Substitutions in a minibinder against a Ktedonobacterales oxidase-like protein

A tyrosine on a β-strand of the target lies among several side chains of the starting binder, an 80-residue helical protein. The target is a pyridoxamine 5'-phosphate oxidase N-terminal domain-containing protein from Ktedonobacterales, and the sequence used may be one domain of it. All structures and binding outcomes here are computed predictions, not measurements.

Target sequence: MSHIPASHLDILQAPALAYMATLGPKGDPQVSAVWLLWDGTHLLFAFQKKRQKYRNLLRDPRVSIALTDPANPYRALEIRGRVVRMDGDPDFQFIDAASQKYLGRASTPEERGPAEERVVIVVKPERVIAFPPEDK

Starting binder: MSLEERAKEELKEEDDEVKELVRELLDVLRSKSSDAHLRAAAIMSKIHAHDPELAALLVKVQDEADNNEKFRGIFEDVLS

Predicted structure:
Amino acid sequence: MSHIPASHLDILQAPALAYMATLGPKGDPQVSAVWLLWDGTHLLFAFQKKRQKYRNLLRDPRVSIALTDPANPYRALEIRGRVVRMDGDPDFQFIDAASQKYLGRASTPEERGPAEERVVIVVKPERVIAFPPEDK
Amino acid sequence: MSLEERAKEELKEEDDEVKELVRELLDVLRSKSSDAHLRAAAIMSKIHAHDPELAALLVKVQDEADNNEKFRGIFEDVLS
Repeated sequence: MSHIPASHLDILQAPALAYMATLGPKGDPQVSAVWLLWDGTHLLFAFQKKRQKYRNLLRDPRVSIALTDPANPYRALEIRGRVVRMDGDPDFQFIDAASQKYLGRASTPEERGPAEERVVIVVKPERVIAFPPEDK
Repeated sequence: MSLEERAKEELKEEDDEVKELVRELLDVLRSKSSDAHLRAAAIMSKIHAHDPELAALLVKVQDEADNNEKFRGIFEDVLS
């Protein structure tokens, strides 16, 4: 099931911090925090190219994403997906939009880092698990 | 001031409860279990509820660190 259930779509729109699991060189899971934007079709993330998870995703595009409702810790999504595109963020559009979502303000220059080091990761959901399970 | 220095200063001023949540987060990031990302998400959600700026700084500092071992090392002195 690749669609986000209507009962839990609000979690993607809320400032819920996501954790991304990628596969390391030995098939080992590696976990790190990410800010998430949802565009109605894809999950969008950004981080610096020096990070191991960037190299992991270049080798194996499979990803698992976990996020919990910030207002209710018993509501969560686990989204298994695949990277389908990687873009630059040369005008800082992603980081400003994500900062507005999570902090209520635009990003500062020290939060951005070098533009050439930032990559926007576009993920297609392939399997979605909602907690608690959606109604039948 | 660097993101690392800002994060350490923000954490230094936090209650023991928030410091313990950060310790728990750093411990979960050492885990190799298949649910580590779910556990980490739940802990970070609690940190965010207490201090959204700290949560954001932790995300950004982790993004700048080469790996999780170096990320954890940043906060050893503050969390003693």

The tyrosine is target Y19, and binder helices 2 and 3 pack against it, while helix 4 reaches target W35, R51 and R105. Every substitution is in the binder. Each variant is built on and compared with the baseline, the best design up to that point.

A40R replaces a helix 3 alanine that rests on target Y19. It is predicted to be harmful, and no reliable bound arrangement emerges. A long, charged arginine probably cannot fit where a methyl group meets the ring.

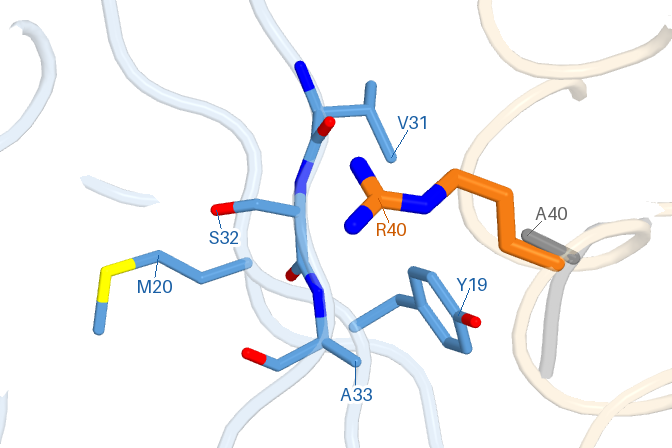
A40R overlaid on the baseline pose near target Y19 and V31, with the old side chain gray, the new one orange and target residues blue. These views use one predicted model apiece and draw its polar contacts as dashes; only those that persist from model to model count as bonds in the text.

S45N + D66E alters a helix 3 serine that grazes target T68, D69 and P70, and a loop aspartate that grazes target K50, R51 and Q52. The pair is predicted to be helpful and becomes the baseline. Binder N45 hydrogen-bonds to T68, including its backbone, while binder E66 forms a salt bridge with target R55 and a backbone-to-backbone hydrogen bond with Q52. Elsewhere, binder H37 gains packing on target E78, and binder D63 pairs with R51. Both longer side chains may reach partners that were just out of range, but their contributions cannot be separated.

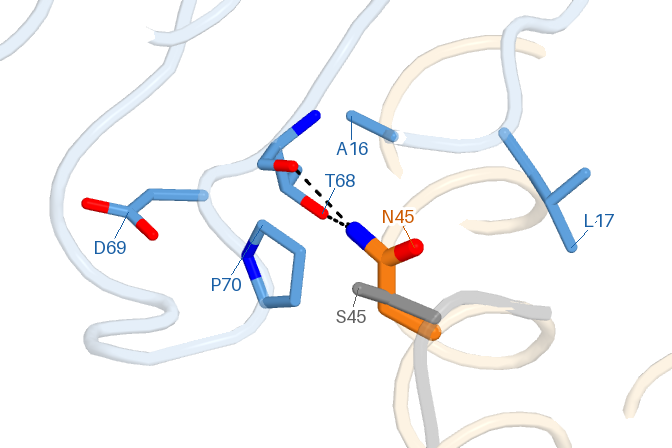
S45N beside target L17, T68, D69 and P70.

L29K puts lysine in place of a helix 2 leucine that lies against target Y19 and V31. The prediction is that this is very harmful, with no credible complex. The likely cost is losing a nonpolar cover for these residues and placing a charge against them.

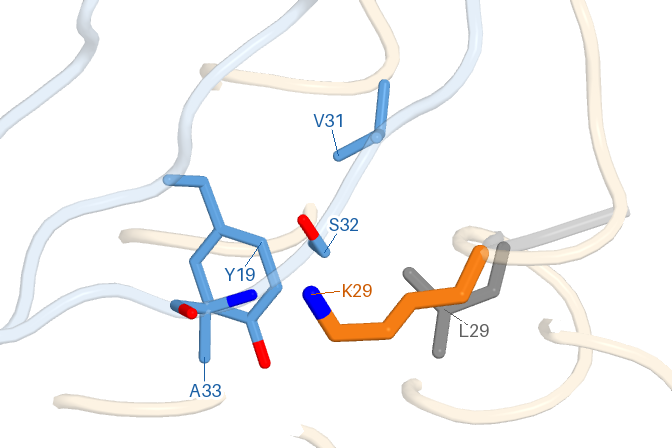
L29K overlaid on the baseline pose near target Y19 and V31.

A41S adds a hydroxyl to a helix 3 alanine that contacts target A66. This substitution is predicted to be very helpful and is carried forward. Binder S41 hydrogen-bonds to the backbone of target L17 and T68 and packs on L67. The surrounding contacts shift: binder L38 gains target L67 and A76, and binder A42 gains T68, while binder L25, L29 and H37 lose target Y19, V31 and A21, respectively. Serine seems small enough to fit while satisfying backbone groups that a methyl cannot.

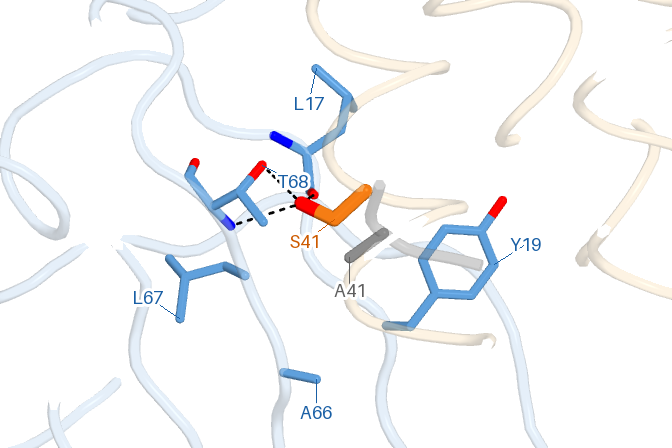
A41S among target L17, A66, L67 and T68.

V59T + E64K changes two helix 4 residues, a valine touching target A33 and a glutamate packed against target R51. Together they are predicted to be very harmful, and the binder has no dependable placement. Threonine brings a hydroxyl to a nonpolar contact, and lysine brings positive charge next to an arginine. Either or both could be responsible.

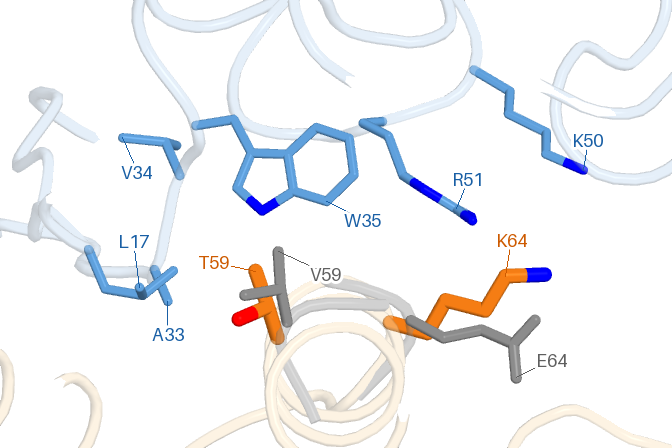
V59T + E64K overlaid on the baseline pose near target A33, W35 and R51.

A40I substitutes a branched hydrocarbon for the alanine on target Y19. It is predicted to be very harmful, leaving no convincing bound structure. Since both nonpolar isoleucine and charged arginine fare poorly here, limited space is the simplest explanation.

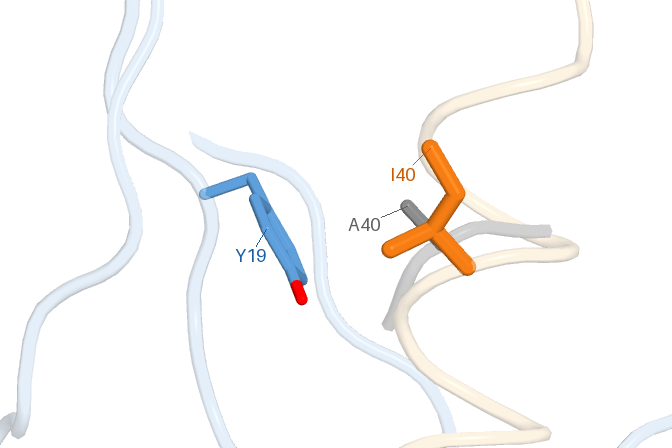
A40I next to target Y19.

Q62I replaces a helix 4 glutamine that, in the current baseline, both packs on and hydrogen-bonds to target Y19. A very harmful effect is predicted, and the complex is no longer modelled with confidence. Isoleucine cannot make that hydrogen bond, and its branching near the backbone may also fit poorly.

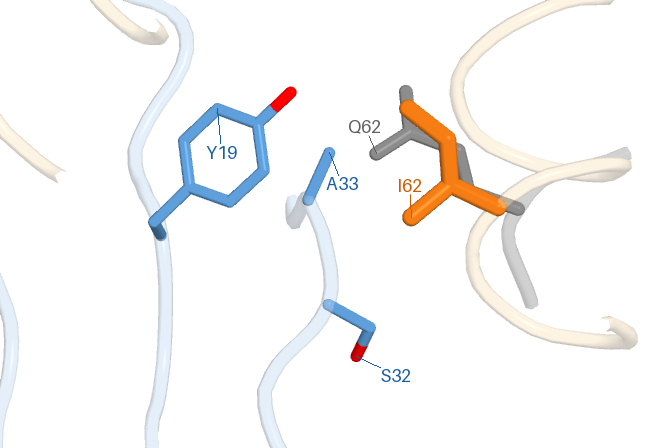
Q62I overlaid on the baseline pose near target Y19, S32 and A33.

R6K + I74V makes conservative changes in helices 1 and 5, at positions with no persistent target contact in the baseline. The combination is predicted to be harmless but brings no gain, so it is not kept. Neither new residue engages the target, which probably explains the neutral result.

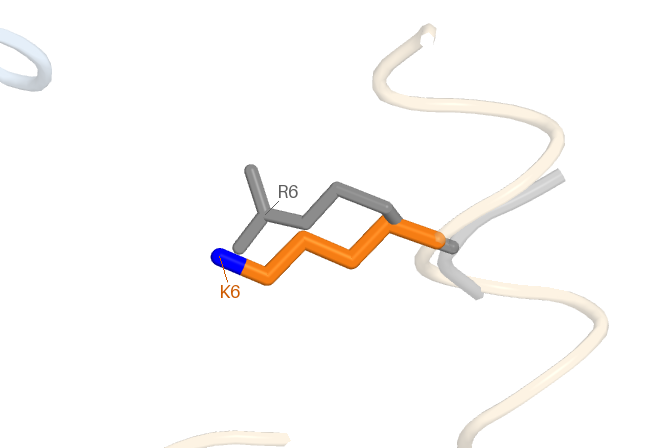
R6K from the paired variant, with no target residue close enough to draw.

R6K alone exchanges one positive side chain for another at the same noncontacting position. It too is predicted to be harmless, and the baseline stands. The lysine makes no steady contact, and the similar results with and without I74V suggest that neither substitution matters much.

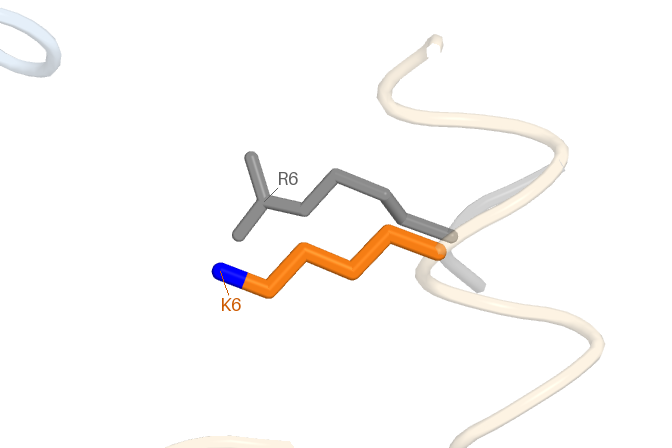
R6K alone, with no target residue close enough to draw.

L38I + A40V alters the helix 3 leucine that contacts target A66, L67, A76, E78 and F131, along with the alanine on Y19. This variant is predicted to be very harmful and yields no trustworthy pose. Valine fits the pattern of crowding at position 40. Isoleucine may also match the leucine's patch poorly, but its effect is not isolated.

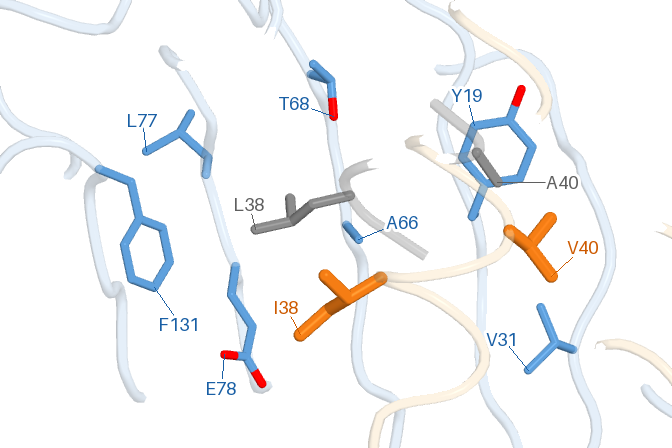
L38I + A40V near target Y19, A66, E78 and F131.

E53K reverses the charge of a helix 4 glutamate that packs on target L103 and forms a salt bridge with R105, but also sits near the like-charged target E111. The reversal is predicted to be very harmful. Binder K53 finds no lasting partner. Binder L38 loses target L67 and A76, and binder S41 loses its packing on L67, although binder L29 and H37 recover some earlier contacts. Pairing with R105 apparently matters more than relieving repulsion from E111.

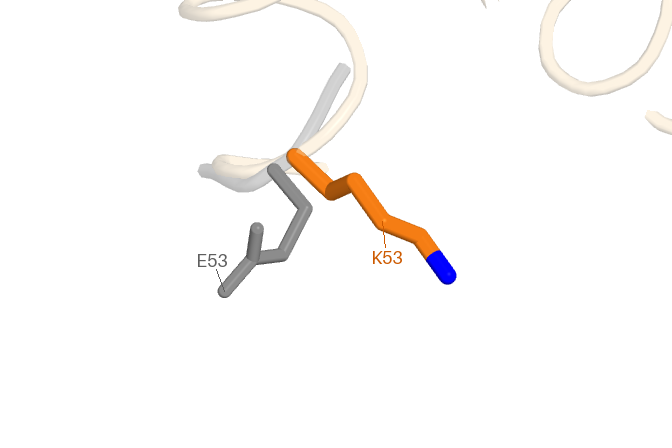
E53K with the baseline binder overlaid on the new pose, and no target residue close enough to draw.

E64H places histidine at the glutamate that lies against target R51. The exchange is predicted to be harmless, with no clear advantage, and is not adopted. Binder H64 keeps the packing and adds a hydrogen bond to R51. A negative charge therefore appears unnecessary here, although this does not establish whether lysine would be tolerated.

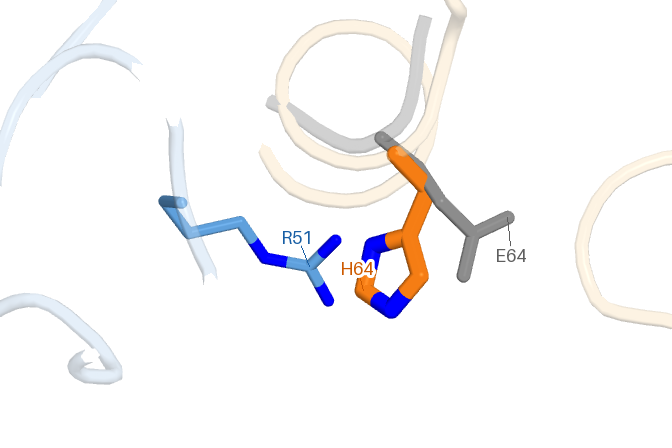
E64H beside target R51.

D63H replaces the neighboring aspartate, which packs on target R51 and forms salt bridges with both R51 and target K53. It is predicted to be very harmful, with no well-defined complex. A largely neutral histidine probably cannot substitute for a carboxylate shared by two positive groups.

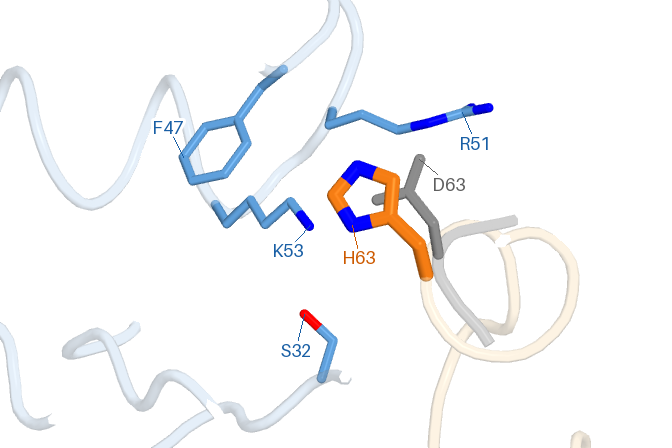
D63H overlaid on the baseline pose near target F47, R51 and K53.

D63W puts a large aromatic ring at that same link to target R51 and K53. Again the substitution is predicted to be very harmful, and no binding mode is reliable. Tryptophan and histidine both remove the charge and add bulk, so lost salt bridges are a likely cause, with crowding also possible.

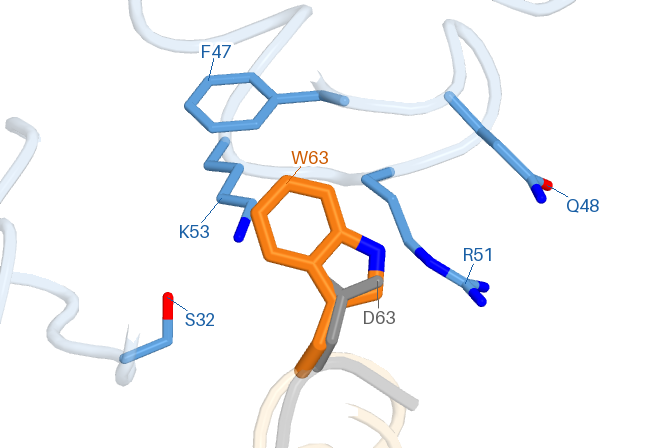
D63W overlaid on the baseline pose near target F47, R51 and K53.

S41M + Q62M introduces methionine at the serine bonded to the backbone of target L17 and T68, and at the glutamine bonded to target Y19. The pair is predicted to be very harmful, leaving the binder's position uncertain. Both side chains lose their hydrogen-bonding groups, and methionine may be too large for position 41. The loss cannot be assigned to either one.

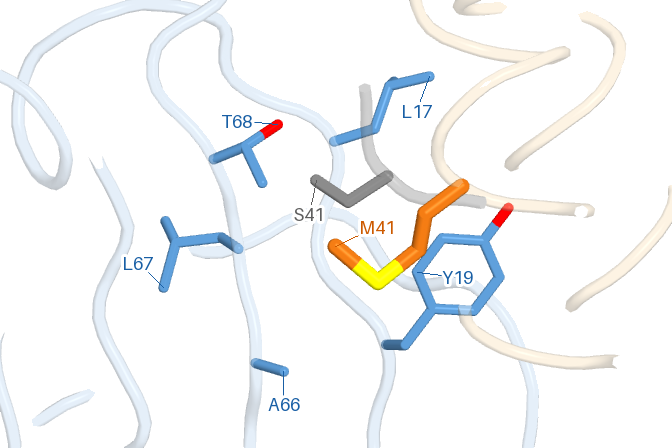
S41M near target L17, A66, L67 and T68.

L25M + L38N changes a helix 2 leucine that only brushes target Y19, and the leucine seated on the target patch around A66, A76 and F131. The predicted effect is very harmful. Binder M25 has no steady contact, while binder N38 leaves the patch to pack on target V31 and hydrogen-bond to its backbone. Binder H37, S41 and H48 lose packing on target Y19, L67 and P15, respectively. A polar residue at 38 plausibly unseats helix 3, though L25M may contribute.

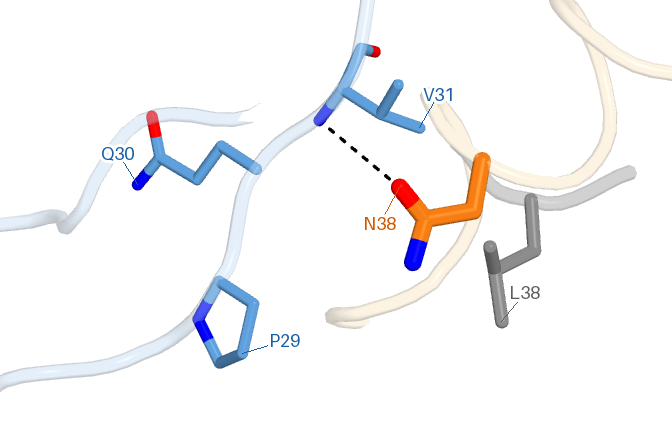
L38N near target P29, Q30 and V31, with the baseline binder overlaid on the new pose.

The best design overall is A41S + S45N + D66E. It is predicted to bind far better than the starting binder, and its interface is modelled with confidence.

Final binder: MSLEERAKEELKEEDDEVKELVRELLDVLRSKSSDAHLRASAIMNKIHAHDPELAALLVKVQDEAENNEKFRGIFEDVLS

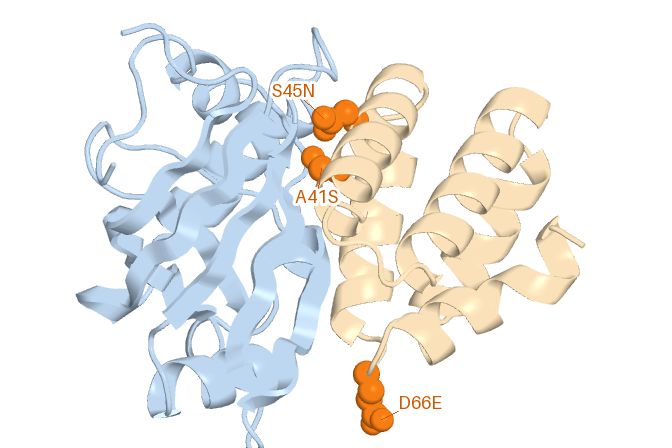
The final complex, with the target pale blue, the binder pale orange and side chains that differ from the start as orange spheres.

For this target, the predictions favor a closely fitted helix 3 with small polar side chains directed at the target backbone. Serine at binder position 41 has the clearest support, and both it and binder N45 bond to the backbone of target L17 and T68 in the final model. N45 is supported only jointly with E66, whose contacts do not persist in that model. Around target Y19, the preferred binder residues are alanine at 40, nonpolar leucine at 29 and hydrogen-bonding glutamine at 62. Leucine at 38 and valine at 59 suit their largely nonpolar contacts, although both are varied only in pairs.

On helix 4, the predictions favor acidic residues at 53, facing target R105, and at 63, facing target R51 and K53. Position 64 accepts histidine, and noncontacting positions 6 and 74 accept conservative changes. The substitutions to avoid are added bulk at 40, lysine at 29 or 53, rings in place of D63, and nonpolar replacements that remove the hydrogen bonds at 41 and 62.